Design review of a minibinder against a Roadblock/LAMTOR2 domain protein

The target is a Roadblock/LAMTOR2 domain-containing protein from a Deltaproteobacteria bacterium.

Target sequence: MTFREILERIVLQTPGALAGAVMAADGIPIDELEREEGSVDLTAVAVEFQRVLDQARKVAGALYGPSGGGLEELILITSVHQLYFRQIDDEFFVTIALKTTGSLGKARYLVRSLLQELRDAL

Starting binder sequence: MSLEELLEIVEEYIPKFNDEGLKALLKLAKKKAKKIARGEEVDVEMVREQIRNMARNTPPDEPSSMSPEEAKKLFREELERVVEEVSQ

Structure prediction before any mutation:
Amino acid sequence: MTFREILERIVLQTPGALAGAVMAADGIPIDELEREEGSVDLTAVAVEFQRVLDQARKVAGALYGPSGGGLEELILITSVHQLYFRQIDDEFFVTIALKTTGSLGKARYLVRSLLQELRDAL
Amino acid sequence: MSLEELLEIVEEYIPKFNDEGLKALLKLAKKKAKKIARGEEVDVEMVREQIRNMARNTPPDEPSSMSPEEAKKLFREELERVVEEVSQ
């Protein structure tokens, strides 16, 4: 499957999902999908969420060391959006943005069920 | 897809990337090179689309600290090294 096909399955099958992206750890998207154009400021999400992820990775490294527990998932829930992060491998991750009423559980389930397809597309 | 085909695509897009984009591109290219070295099938058009998308998402207007020729040399050296490591 292509990244576009995988993102389509996750975003279009998840109630309230707004957008998804597959990203390099440097914050550069390889592919991205918005459910509706302009529904999410993906540039702002990419920049600010990457900053949050960098700090979360620092915390994990400080607590568990570089070999003991890399960041696997992170969920950020705000009054505006929900953001889901999932590490695909050591250098790439997927991020899903949802409405506050969106089904975060469905997004997480689909990402986990398609994790091998994400790895294979890399 | 062959290693030379991968390098041709990468080299075509190198001038469109800033420093952060080149780091990300190298990470992706190394993964593709490892697959090639293992004899796995790699879809040329999928790779091209992935790299094109990355180029579109690289911040514009930042000059690279590396000339396109320096970057091409780096990529060739790194990808050949990866293929050699996998092949031993």

All structures here are computed, and each verdict on binding is a prediction from the modeled interface rather than a measurement.

1. For binding to the target, K32M with M54H is predicted to be strongly detrimental. In the starting design, binder Lys32 hydrogen-bonds to the backbone of target Ala121 and Leu122, while binder Met54 rests on target Ile28 and Ile30. The edited binder cannot be placed reliably, so neither loss can be singled out. The starting design remains the incumbent.

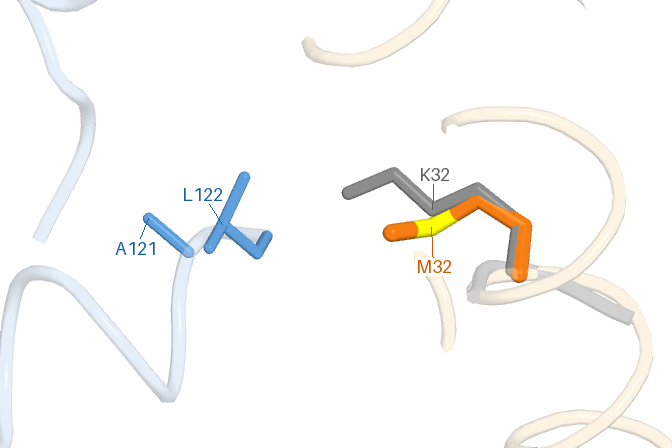
K32M, overlaid on the earlier pose, with the old side chain gray, the new one orange, and target Ala121 and Leu122 blue. Here and below, any dashes link polar atoms that lie close in one sampled model; the text goes by what most predictions agree on, which may be fewer bonds.

2. Summary for G21A, L28F, K31A and Q50E: a predicted setback. Binder Ala31 gives up the lysine's salt bridges to target Asp89, Asp90 and Glu91, and binder Glu50 lacks the glutamine's bond to the target Ala121 backbone. The pose moves, bringing binder Phe28 against target Phe3 and Leu122, while binder Ala21 makes no lasting contact. Lost charge pairing is a plausible cause.

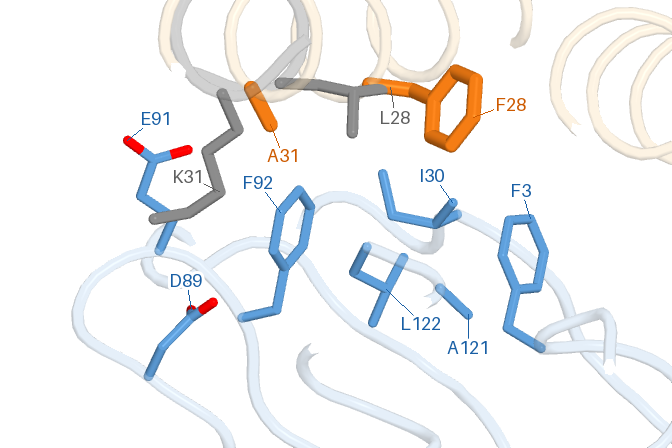
K31A and L28F near target Phe3, Asp89, Glu91, Phe92 and Leu122.

3. K27Y weakens predicted binding. The binder's tyrosine lies against target Glu91 and Phe92 as the lysine does, but cannot form its salt bridge to target Asp26. Binder Lys31 also loses its bridge to target Glu91. This lone edit suggests that packing cannot replace positive charge between these acidic loops.

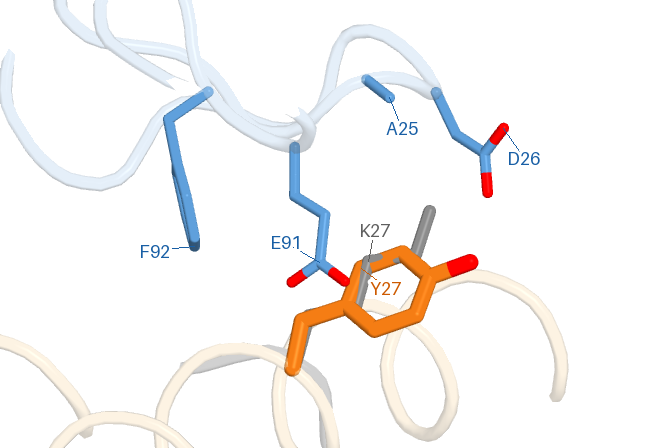
K27Y among target Asp26, Glu91 and Phe92.

4. For predicted binding, E20Q with K32R is detrimental. Binder Gln20 removes a negative charge near target Asp26, bonds to that residue's backbone and meets target Ile28. Binder Arg32 keeps the lysine's contacts. Neither local change explains the decline, although elsewhere binder Lys27 leaves target Phe92 and binder Asn57 loses its bond to the target Pro29 backbone.

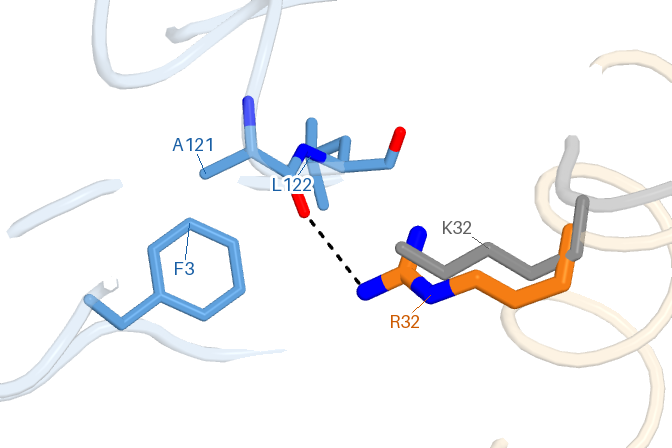
K32R beside target Phe3, Ala121 and Leu122.

5. K23E and L28M add up to a large predicted setback. Binder Lys23 only grazes target Asp26, but glutamate there sets one acid near another. Binder Met28 keeps the leucine's contact with target Phe92 and adds target Ile30. Repulsion may contribute, although the similar conflict at binder Glu20 disappears and the methionine's effect cannot be separated out.

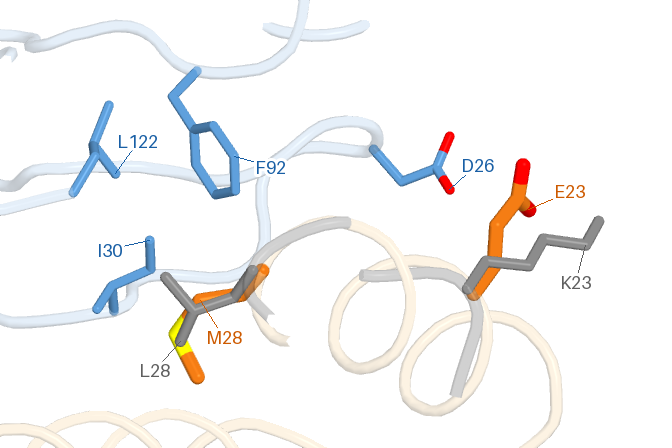
L28M and K23E with target Asp26, Ile30, Phe92 and Leu122.

6. Together, K27R, M46L, Q50N and P63V improve predicted binding. Binder Arg27 forms salt bridges with both target Asp26 and Glu91, where lysine bridges only the former. Binder Leu46 settles against target Thr2, which methionine merely brushes. Binder Asn50 stays on target Phe3 and Ile30 but drops the bond to target Ala121, and binder Val63 sits in a loop with no regular target contact. Arginine's broad charged group may suit the paired acids, though no edit is isolated. All four carry forward in the new incumbent.

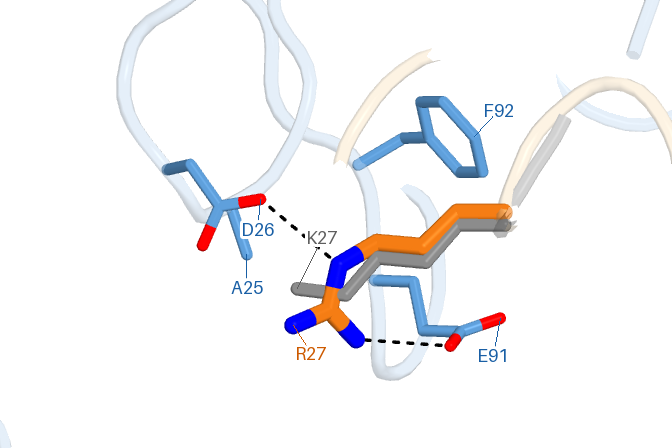
K27R among target Asp26, Glu91 and Phe92.

7. For binding to the target, A24V with K32Q is computed to be about neutral. Binder Val24 adds target Ile30 to the alanine's contact with target Ile28. Of the lysine's contacts, binder Gln32 keeps only the bond to the target Leu122 backbone. Gains and losses may cancel in the shifted pose, and the incumbent stays.

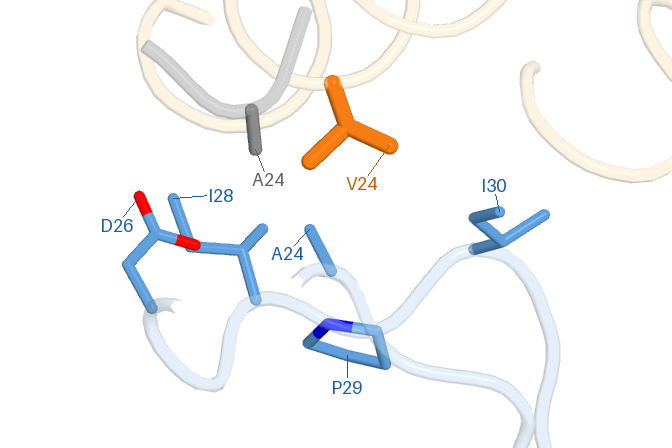
A24V facing target Ile28, Pro29 and Ile30.

8. Summary for N57V: an essentially neutral change in the prediction. Binder Asn57 touches target Pro29 and hydrogen-bonds to target Glu32, whereas valine only skims that surface. The binder resettles with its Leu28 against target Phe3 and Leu122, so the asparagine's contacts appear replaceable. The edit is not kept.

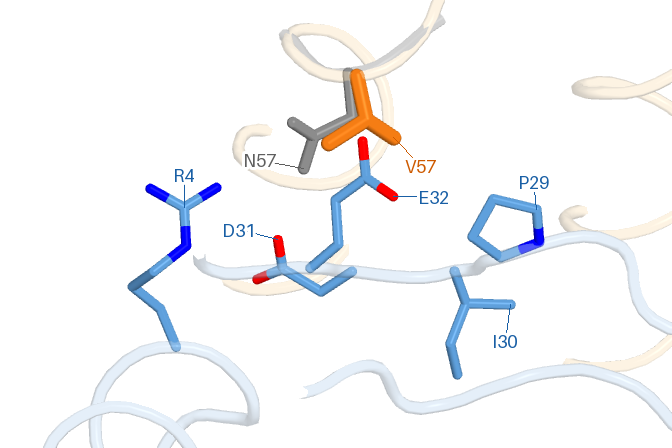
N57V near target Arg4, Pro29 and Glu32, with the old binder overlaid on the new pose.

9. R27G, L28F, K32N and N57A sharply weaken predicted binding. Binder Gly27 forfeits the bridges to target Asp26 and Glu91, binder Asn32 hardly reaches target Leu122, and binder Ala57 falls out of contact. Binder residue 28 trades target Phe92 for Phe3 and Leu122, apparently too little to offset the lost polar contacts.

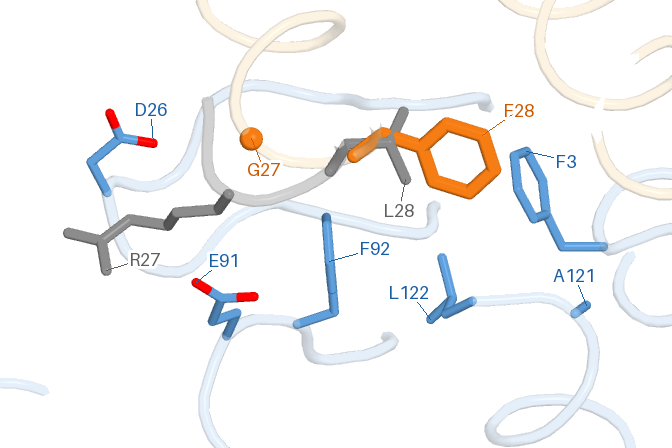
L28F and R27G with target Phe3, Asp26, Glu91, Phe92 and Leu122.

10. For modeled binding, N50M is detrimental. Both side chains lie against target Phe3 and Ile30, so the extra hydrophobicity brings no new partner. Meanwhile binder Arg27 loses its bridge to target Glu91, and binder Asn53 its bond to target Glu32. The longer side chain may disturb how the binder's third helix seats.

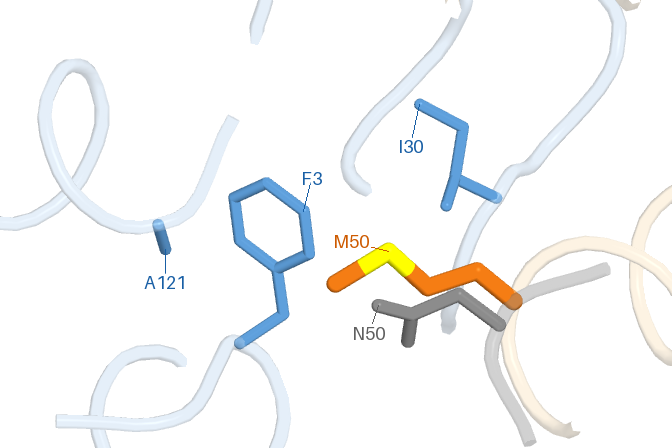
N50M beside target Phe3, Ile30 and Ala121.

11. Summary for A24E, K32R, N50F and N53Q: a large predicted setback. No dependable pose emerges, so the new contacts are unknown. In the incumbent, binder Ala24 faces target Ile28, while binder Asn50 and Asn53 meet target Ile30. Added charge and bulk could fit poorly against these nonpolar residues, but that is conjecture.

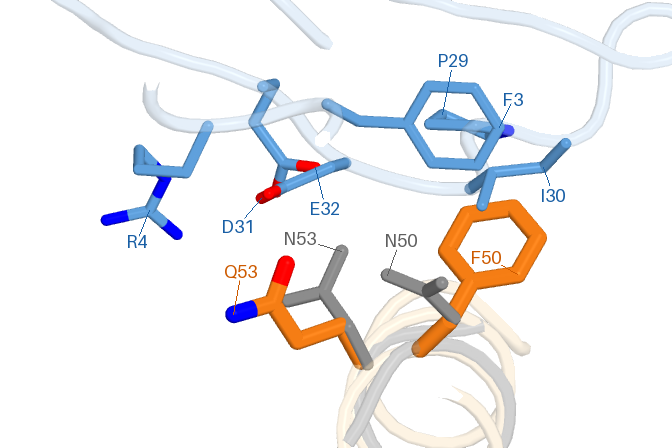
N53Q and N50F, overlaid on the earlier pose, near target Phe3, Arg4, Ile30 and Glu32.

12. K31R, K35F, M54L and N57I weaken predicted binding. Binder Arg31 gains a bridge to target Glu91 and bonds to the backbone of target Arg119 and Leu122. However, binder Phe35 loses the lysine's bonds to target Asp120 and Leu122, and binder Ile57 cannot bond to target Glu32. Binder Leu54 stays on target Ile30. Richer contacts at one position do not ensure a better design overall.

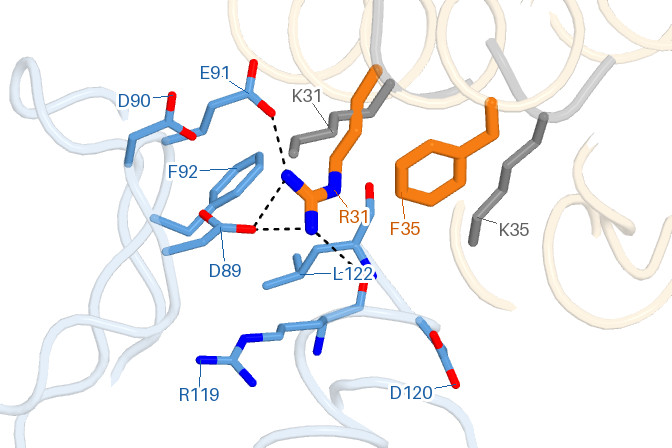
K31R and K35F with target Asp89, Glu91, Arg119, Asp120 and Leu122.

13. For binding to the target, R27S, L28I, K35E and N50L are predicted to be highly detrimental. The binder has no trustworthy placement to inspect. Serine removes the charge that pairs with target Asp26 and Glu91, and glutamate cannot donate the lysine's hydrogen bonds to the target backbone. Both seem ill suited to this acidic surface, though the other edits may contribute.

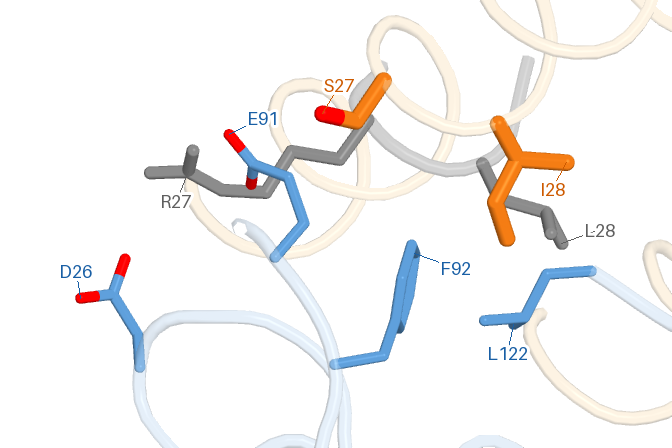
R27S and L28I with target Asp26, Glu91, Phe92 and Leu122.

14. R27N, K31Y, K35V and L46S amount to a major predicted setback. Binder Asn27 and Tyr31 still reach target Asp26 and Asp89 respectively, but with hydrogen bonds in place of salt bridges. Binder Val35 and Ser46 disengage as the pose moves. Neutral donors may be poor substitutes for charge here, even with the tyrosine's added packing.

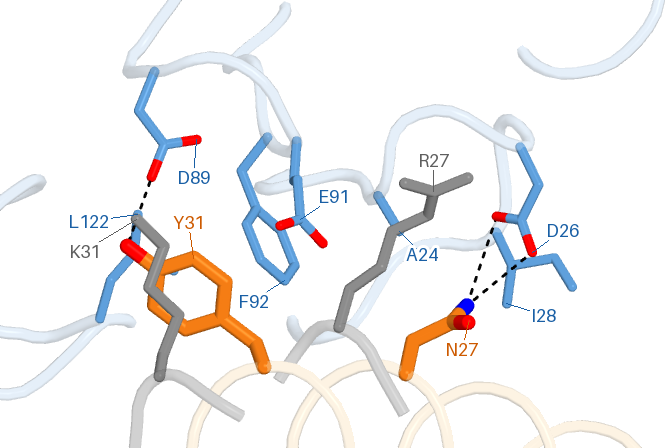
K31Y and R27N with target Asp26, Asp89, Glu91 and Phe92.

15. K35Y with N53V has little effect on predicted binding. Binder Tyr35 loses the bonds to the backbone of target Asp120 and Leu122. Binder Val53 exchanges bonds with target Ile30 and Glu32 for packing against target Phe3 and Arg4. Other new contacts, including binder Lys23 on target Ile28, may compensate. The incumbent is unchanged.

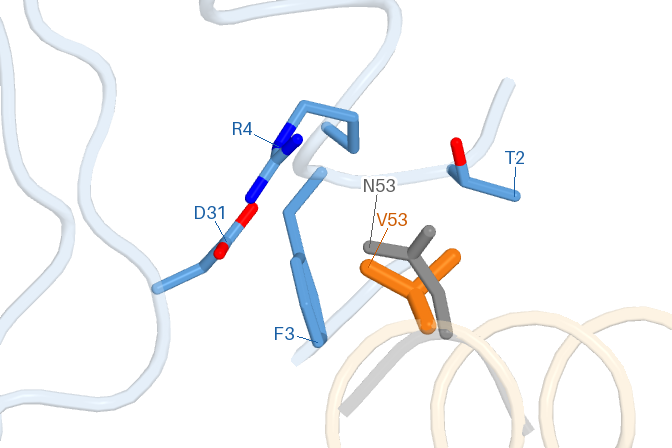
N53V near target Phe3, Arg4 and Asp31, with the old binder overlaid on the new pose.

16. For predicted binding, E20I is beneficial. Binder Glu20 sits near the like charge of target Asp26, whereas isoleucine rests against target Ile28. Binder Ala24 and Arg27 also close in on target Asp26. Relief of repulsion and nonpolar packing probably both help. Glutamine makes similar changes in design 4, but K32R and a different background obscure that comparison. This design becomes the incumbent.

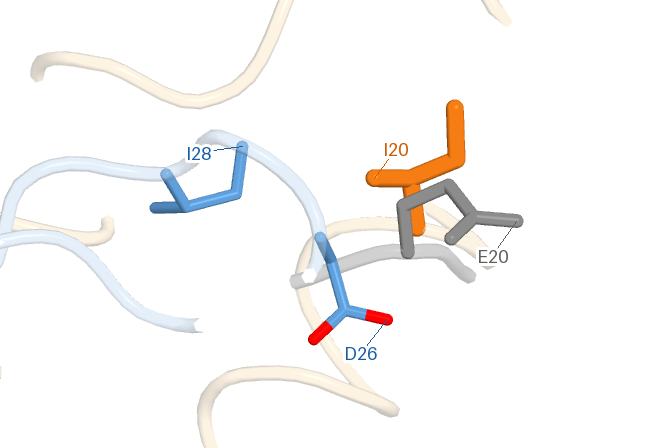
E20I beside target Asp26 and Ile28.

17. Summary for A24Y and T58L: a large predicted setback. Binder Tyr24 keeps the alanine's partners, adds the target's own Ala24 and hydrogen-bonds to target Asp26. Yet the pose moves, parting binder Arg27 from target Phe92 and binder Asn50 from target Ile30. The ring may act as a wedge. Binder residue 58 loses only a faint contact with target Ile28, but could also matter.

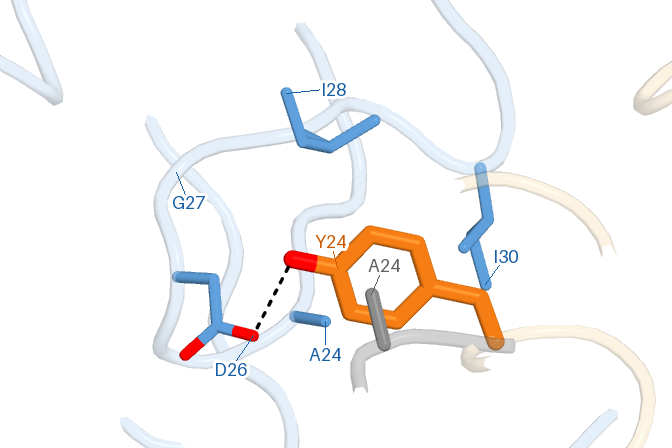
A24Y facing target Ala24, Asp26, Ile28 and Ile30.

18. A24G with K31R improves predicted binding. Binder Gly24 gives up the alanine's packing and just brushes target Ile28, Pro29 and Ile30. Binder Arg31 keeps the bridge to target Asp89 and adds one to target Glu91. In the adjusted pose, binder Ile20, Lys23 and Arg27 meet target Pro29, Ile28 and Ala24 respectively. Glycine may make room while arginine spans the acids, but neither is tested alone. Both edits enter the incumbent.

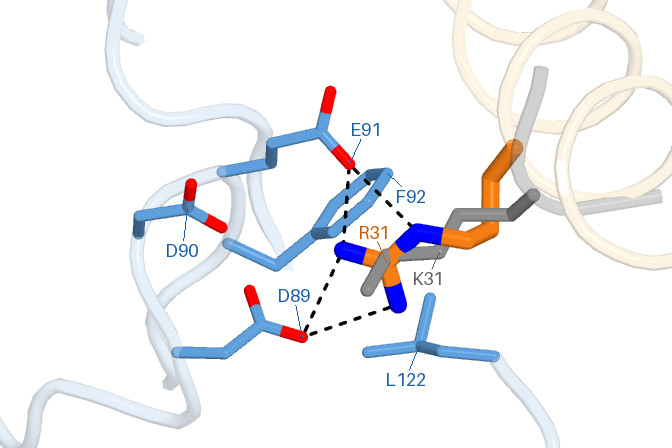
K31R among target Asp89, Glu91, Phe92 and Leu122.

19. For binding to the target, R27K with M54F is predicted to be severely detrimental. Binder Lys27 retains the bridge to target Asp26 but loses the arginine's packing against target Ala24 and Ile28. Binder Phe54 keeps target Ile30 and loses target Asp31, and binder Arg31 no longer bridges to target Glu91. Shape seems to matter at one or both edited positions. The incumbent stands.

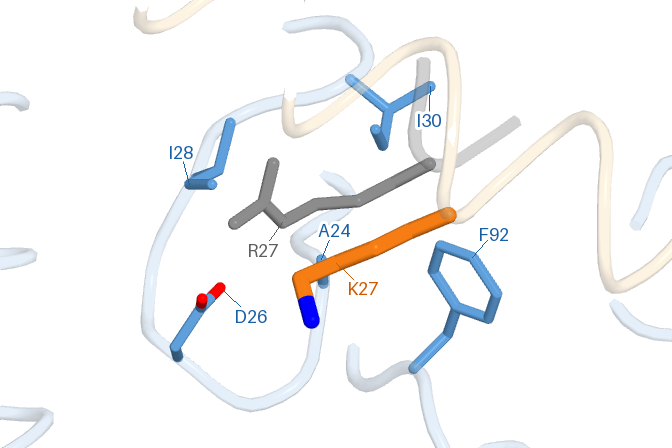
R27K near target Ala24, Asp26, Ile28 and Phe92.

The best overall is design 18, which carries E20I, A24G, K27R, K31R, M46L, Q50N and P63V. Its interface is modeled with confidence, and its predicted binding is far better than that of the start.

Final binder sequence: MSLEELLEIVEEYIPKFNDIGLKGLLRLAKRKAKKIARGEEVDVELVRENIRNMARNTPPDEVSSMSPEEAKKLFREELERVVEEVSQ

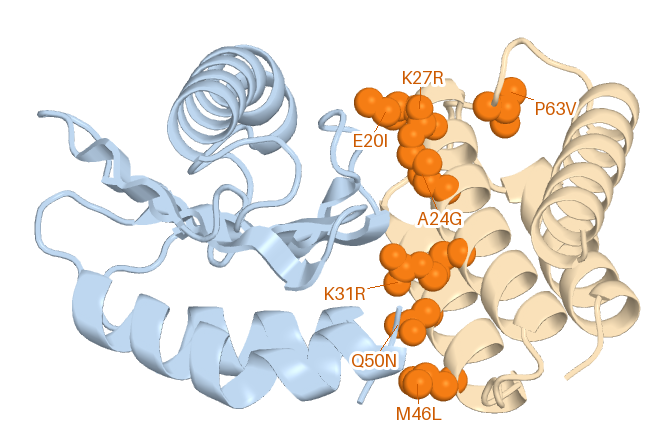
The final complex, with the target pale blue, the binder pale orange and side chains that differ from the start as orange spheres.

The predictions favor positive charge along the binder's second helix. Binder Arg27 pairs with target Asp26, binder Arg31 with target Asp89 and Glu91, and binder Lys34 with target Glu91. Binder Lys32 and Lys35 hold the target backbone around Leu122, although each is replaced in a design that comes out about even. Facing the target's Ile28 and Pro29, the preference is for nonpolar isoleucine at binder position 20 and a small residue at 24.

On the third helix, the favored design sets binder Leu46 on target Thr2, compact Asn50 on target Phe3, and flexible Met54 on target Ile30. Binder Asn53 and Asn57 add hydrogen bonds around target Arg4 but appear more tolerant of change.

The predictions argue against uncharged residues at binder position 27, acids near target Asp26 and large hydrophobic residues at binder position 50. Designs that remove the charge at binder position 31, or put aromatic rings at 24, 28 or 54, also fare poorly, although that evidence comes only from combined edits.